# Designing a minibinder against a bacterial MarR-family regulator

A lone tryptophan lies near one end of this binding site, beside a run of leucines on a target helix, and farther along the surface turns to charged side chains and loops. The target is a bacterial DNA-binding transcriptional regulator of the MarR family, and the binder was a 64-residue miniprotein with two helices. Every structure and binding effect described here was computed, and none was measured.

Target: MPPSDNDRERPDDDASLDEATAGGEPVLDLASRLTRDHHQSLKLWLRMLSCTVKIETEIRTRLRATFGITLPRFDLMAQLERYPQGLRMGELSKRMMVTGGNITGITDQLEQEKLVVRVPDPKDGRAYSVKLTAEGRRAFTEMAEVHEGWIAELLQDMSGADKGQLIELLSQMKRHLYAADRSADRNTDEK

Starting binder: MRTFTFEDFLLYQATYRQIYAQWAVVEYEIDNGKPSAEDEAYADALLKENAELYDIFEAQDRAQ

Each trial mutated the best design so far, called the incumbent, and was compared with it.

## The far end of helix 1 and the charged edges

Trial 1 was I30->Q/Q64->F. The binder's I30, on helix 1, rested against target R64 and T70, while its C-terminal Q64 hydrogen-bonded to target H39. Our model estimated that the pair diminished binding. The variant could not be placed reliably on the target, so there were no new contacts to read. Losing either a nonpolar contact or a hydrogen bond could have been responsible.

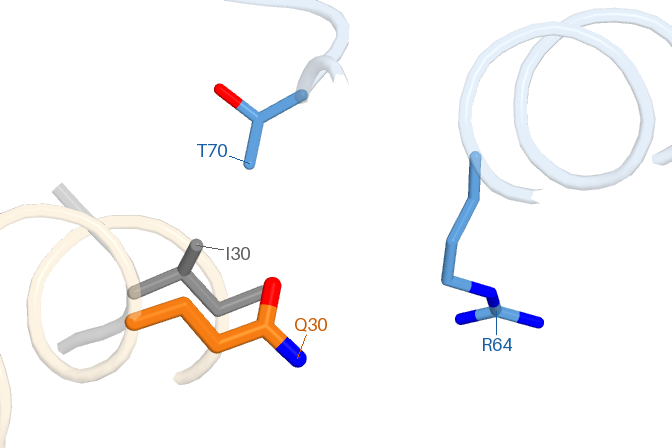
I30->Q beside target R64 and T70, with the old side chain in gray, the new one in orange and target residues in blue. The close-ups each come from a single predicted structure, whose polar contacts are dashed; the text goes by what most predictions agree on, which may be fewer bonds.

Trial 2 was N32->P, at a helix 1 position that only grazed target G101, N102, G105 and Q109. What the proline did, basically, was reduce predicted binding, and the docking became uncertain. Proline lacks the amide hydrogen that helices use for backbone bonding, so it may have distorted this end of the helix.

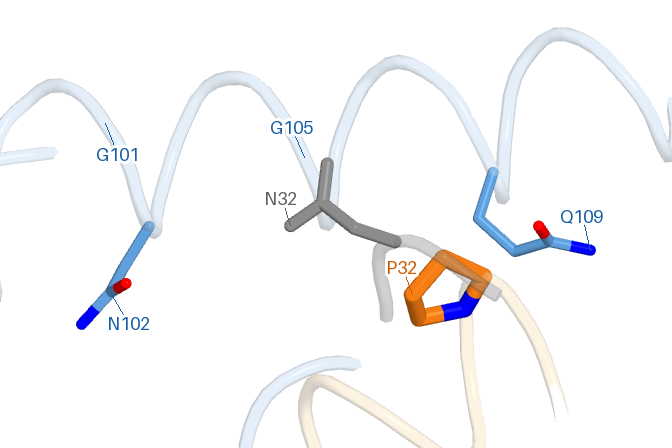
N32->P near target G101, N102, G105 and Q109.

Trial 3 was Q13->V/I30->Q. Binder Q13, on helix 1, hydrogen-bonded to the site's tryptophan, W45, and I30 still lay against target R64 and T70. For modelled binding, the combination was detrimental, again with no trustworthy placement. Both variants containing I30->Q had now fallen short, which cast suspicion on it, although valine also could not have kept the bond to W45.

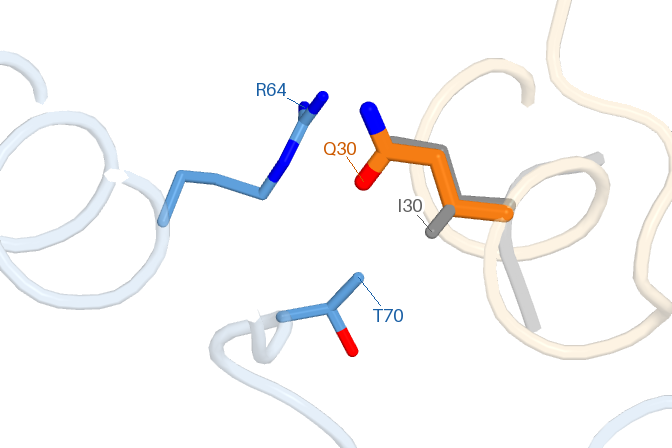
I30->Q laid onto the earlier design's pose, with target R64 and T70.

Trial 4 changed helix 2 with E40->A/D61->E. Binder E40 formed a salt bridge with target R64, and D61 touched target K43 and paired with both K43 and R47. Our model estimated that these mutations weakened binding, and it settled on no dependable arrangement. Alanine removed a charge and glutamate extended one, and either might have upset the pairing.

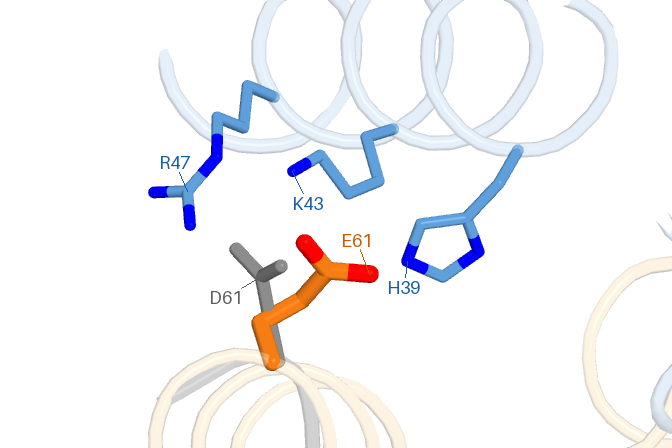
D61->E laid onto the earlier design's pose, with target H39, K43 and R47.

Trial 5 was I30->N/D31->W. Next to I30 and its contacts with target R64 and T70, binder D31 hydrogen-bonded to T70, touched T70 and I106, and made a backbone hydrogen bond with Q109. The pair lowered predicted binding and left the complex poorly defined. Tryptophan may have been too bulky here, but position 30 had also turned polar again.

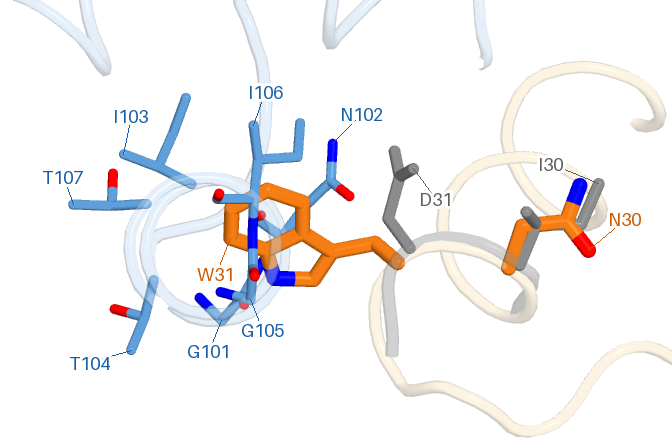
D31->W and I30->N laid onto the earlier design's pose, with target residues G101 through T107.

## The leucine patch and its borders

Trial 6 was Q18->E/F57->Y. Binder Q18, on helix 1, had no lasting contact with the target, while F57, on helix 2, lay against target K43, L46 and R47. For predicted binding, the pair was beneficial, and it became the incumbent.

Y57 stayed against L46 and R47 and added a hydrogen bond to R47, while E18 remained out of contact. Nearby, binder Y54 gave up its own bond to R47 and picked up L46, and D61 lost its close packing with K43. Tyrosine plausibly suited this border, offering a ring to the leucine and a hydroxyl to the arginine, though E18 may have contributed indirectly.

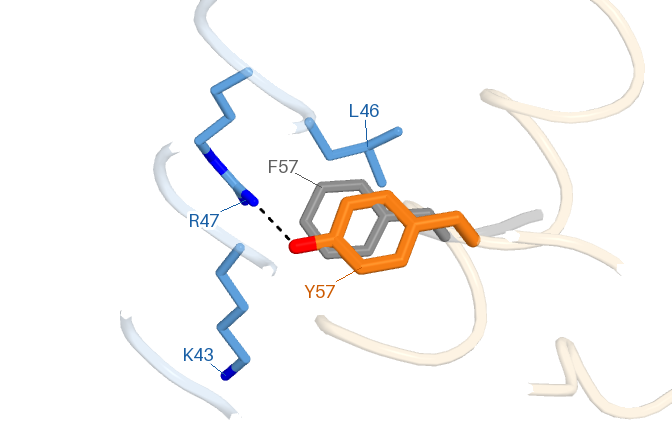
F57->Y with target K43, L46 and R47.

Trial 7 was N50->F, at a helix 2 position where the asparagine made no consistent target contact. Our model estimated that it boosted binding by a large margin, and the variant took over as incumbent.

F50 settled against target L49, S50 and V53. Binder Y12 traded its packing against S50 for hydrogen bonds to the target backbone at L46 and S50. The likely explanation was that the ring covered hydrophobic surface that the small, polar asparagine had left unused.

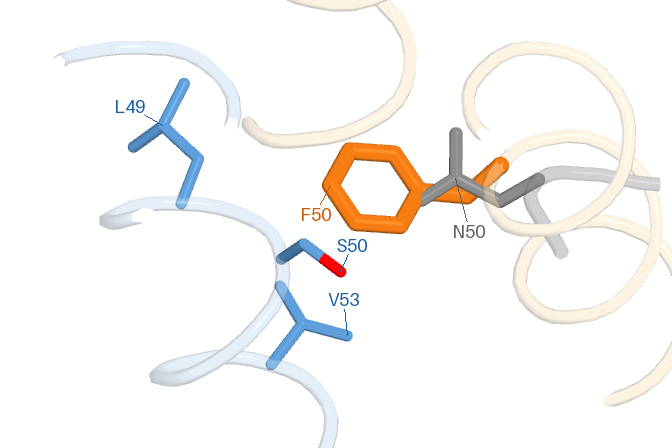
N50->F with target L49, S50 and V53.

Trial 8 was E40->H/F50->R, replacing the binder's salt-bridge partner for target R64 and its ring on L49, S50 and V53. What this did, basically, was cut predicted binding sharply, with no credible docking left. Arginine probably fitted badly against leucine and valine, but histidine also removed the negative charge facing R64, so the blame could not be divided.

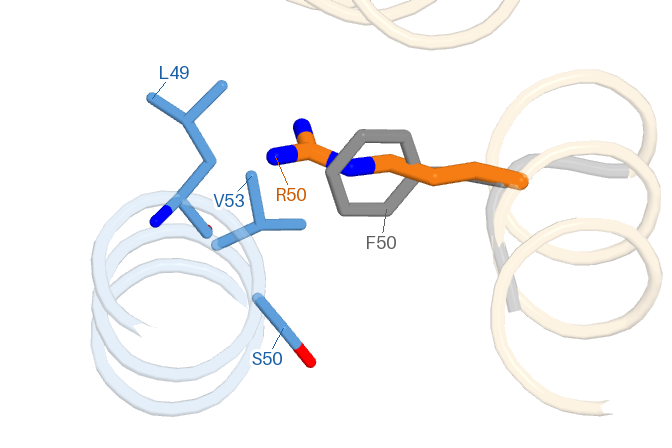
F50->R laid onto the earlier design's pose, with target L49, S50 and V53.

Trial 9 was F4->Y, in the binder's N-terminal loop, where the phenylalanine touched target L46. For computed binding, the mutation was detrimental. Y4 still touched L46, so the contacts did not explain the drop. Possibly the hydroxyl found no partner to compensate for its polarity.

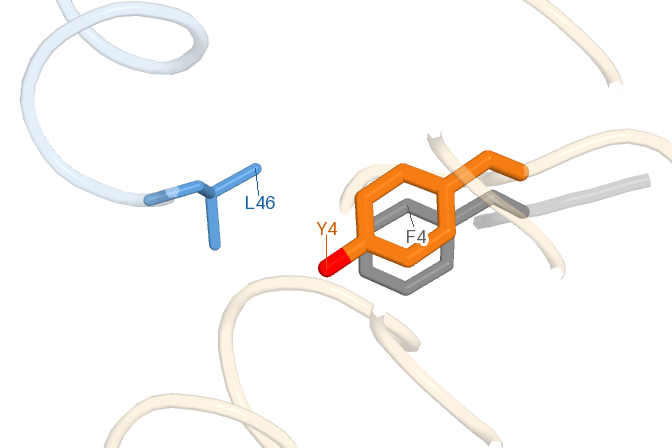
F4->Y beside target L46.

## The polar stretch from E56 to the loops

Trial 10 was D31->T on its own. The binder's aspartate had hydrogen bonds with target T70 and, through backbone, Q109, and it touched T70 and I106. Our model estimated that threonine diminished binding. T31 lay against G105 and I106 but made neither bond, suggesting that packing alone was a poor substitute for these polar links.

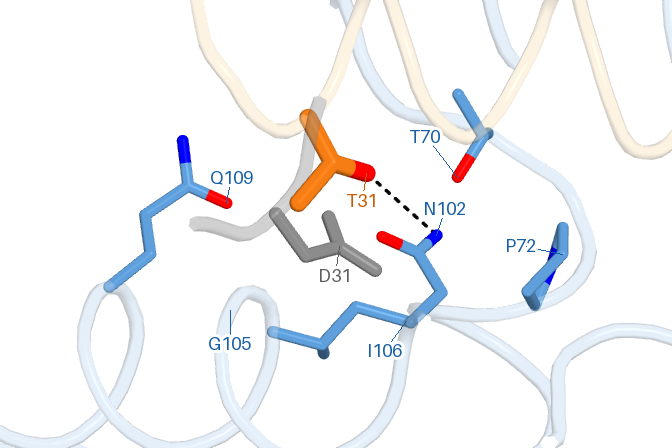
D31->T with target T70, P72, N102, G105, I106 and Q109.

Trial 11 was Y20->S, in the middle of helix 1. In the incumbent, this tyrosine both leaned on target E56 and hydrogen-bonded to it. The substitution greatly reduced predicted binding.

S20 made no lasting contact, and binder W23 lost its hold on target E56 and T57. A new hydrogen bond from binder E27 to the backbone of target L71 did not make up for this. Serine retained a hydroxyl but presumably lacked the reach to use it, and the missing ring may have been supporting W23.

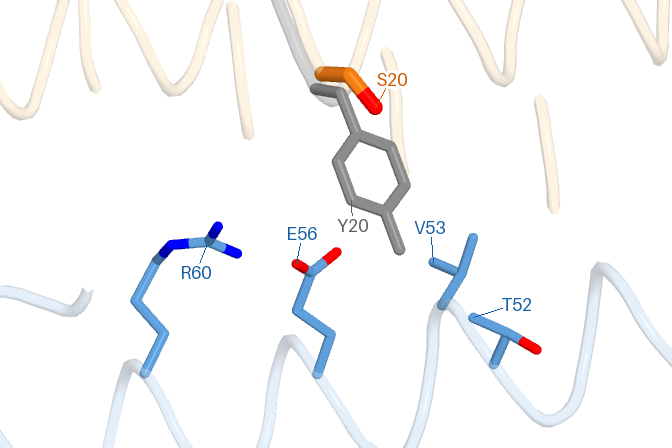
Y20->S with target T52, V53, E56 and R60.

## Along the contact faces of both helices

Trial 12 was Y16->F/E27->D, both on helix 1. Binder Y16 lay against target L49 and V53, while E27 formed a salt bridge with R60 and touched T70 and P72. For modelled binding, the pair was strongly detrimental, and no reliable complex emerged. One mutation removed a hydroxyl and the other shortened an acid, and this trial alone could not say which mattered.

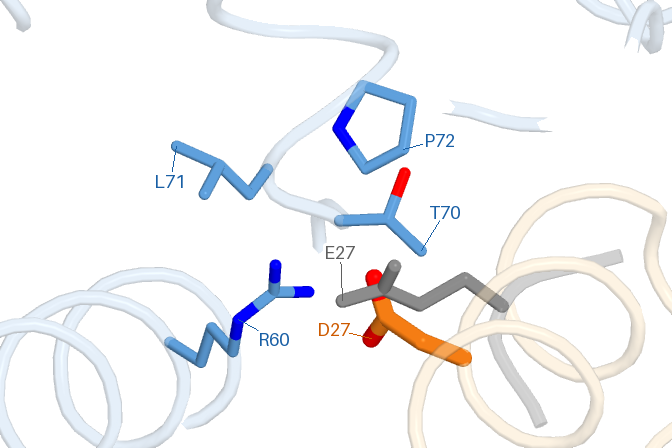
E27->D laid onto the earlier design's pose, with target R60, T70, L71 and P72.

Trial 13 was Y54->Q/Y57->Q, on helix 2. Binder Y54 covered target L46, R47 and S50, and Y57 at this point touched K43 and L46 and hydrogen-bonded to R47. Our model estimated that the glutamines weakened binding.

Q54 hydrogen-bonded to S50, and Q57 kept the K43 contact and the R47 bond. Neither covered L46, however, and binder Y12 lost its bonds to the target backbone. Hydrogen bonding apparently could not replace the rings' coverage of the leucine.

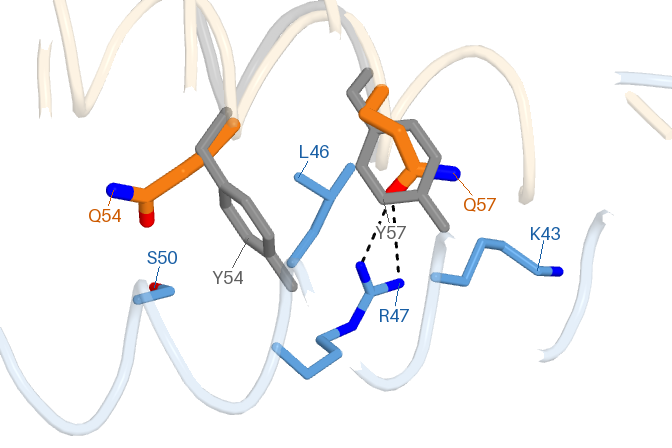
Y57->Q and Y54->Q with target K43, L46, R47 and S50.

Trial 14 was F6->E/E27->D. Binder F6, early in helix 1, had touched target L30 in the starting design but no longer had a steady contact. E27 still paired with R60 and touched T70 and P72. What the two mutations did, basically, was boost predicted binding, and the variant became the incumbent.

D27 kept the same partners and E6 stayed out of contact, so the contacts offered no explanation and neither mutation could claim the credit. Aspartate was evidently tolerated at 27, which made Y16->F the likelier culprit in trial 12, though it was never tested alone.

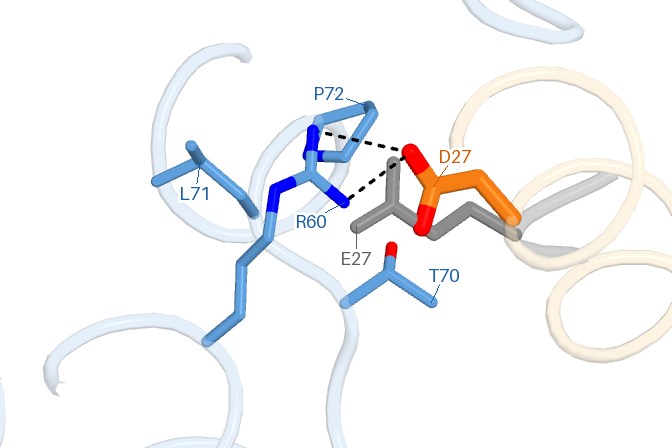
E27->D with target R60, T70, L71 and P72.

Trial 15 was D31->E/E40->P. Binder D31 hydrogen-bonded to target T70 and touched T70 and I106, and E40 held its salt bridge with R64. For predicted binding, this pair was highly detrimental.

E31 kept the aspartate's contacts and restored a backbone hydrogen bond with Q109. P40 made no steady contact, binder E38 took over the pairing with R64, and Y57 lost its bond to R47. Proline disturbing helix 2 seemed the more plausible cause, though the mutations were not separated.

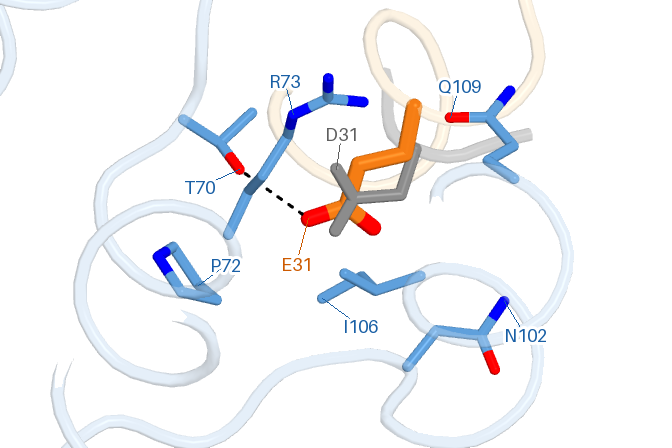
D31->E with target T70, P72, R73, N102, I106 and Q109.

## What this target wants

The best design overall came from trial 14 and carried F6->E/Q18->E/E27->D/N50->F/F57->Y. Its predicted binding was far better than that of the starting design, and its interface was modelled with confidence.

Final binder: MRTFTEEDFLLYQATYREIYAQWAVVDYEIDNGKPSAEDEAYADALLKEFAELYDIYEAQDRAQ

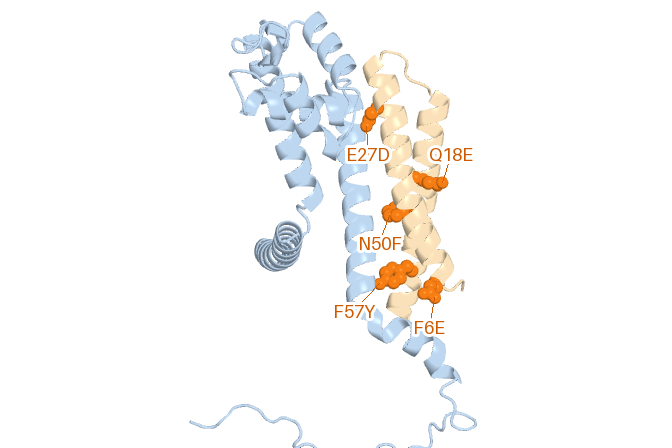
The final complex, with the target in pale blue, the binder in pale orange and side chains that differ from the start as orange spheres.

The predictions favored aromatic coverage of the target helix bearing W45, L46, L49 and V53, supplied by binder F9, Y12, Y16, F50, Y54 and Y57. Phenylalanine at 50 gave the clearest single gain. Tyrosine appeared to fit where a hydrogen-bond partner was within reach, as with Y57 at target R47 and Y20 at target E56, next to the binder's W23.

Around that core, the favored design set acids against the target's basic residues: D27 at R60, E40 at R64, and D61 at K43 and R47. Near target T70, it kept nonpolar I30 and hydrogen-bonding D31.

The predictions argued against proline at binder position 32, serine at 20, threonine at 31 and tyrosine at 4. With less certainty, because the mutations came in pairs, they also discouraged polar residues at 30, losing the acid at 40, removing the hydroxyl at 16, and replacing the rings at 50, 54 and 57 with polar or charged side chains.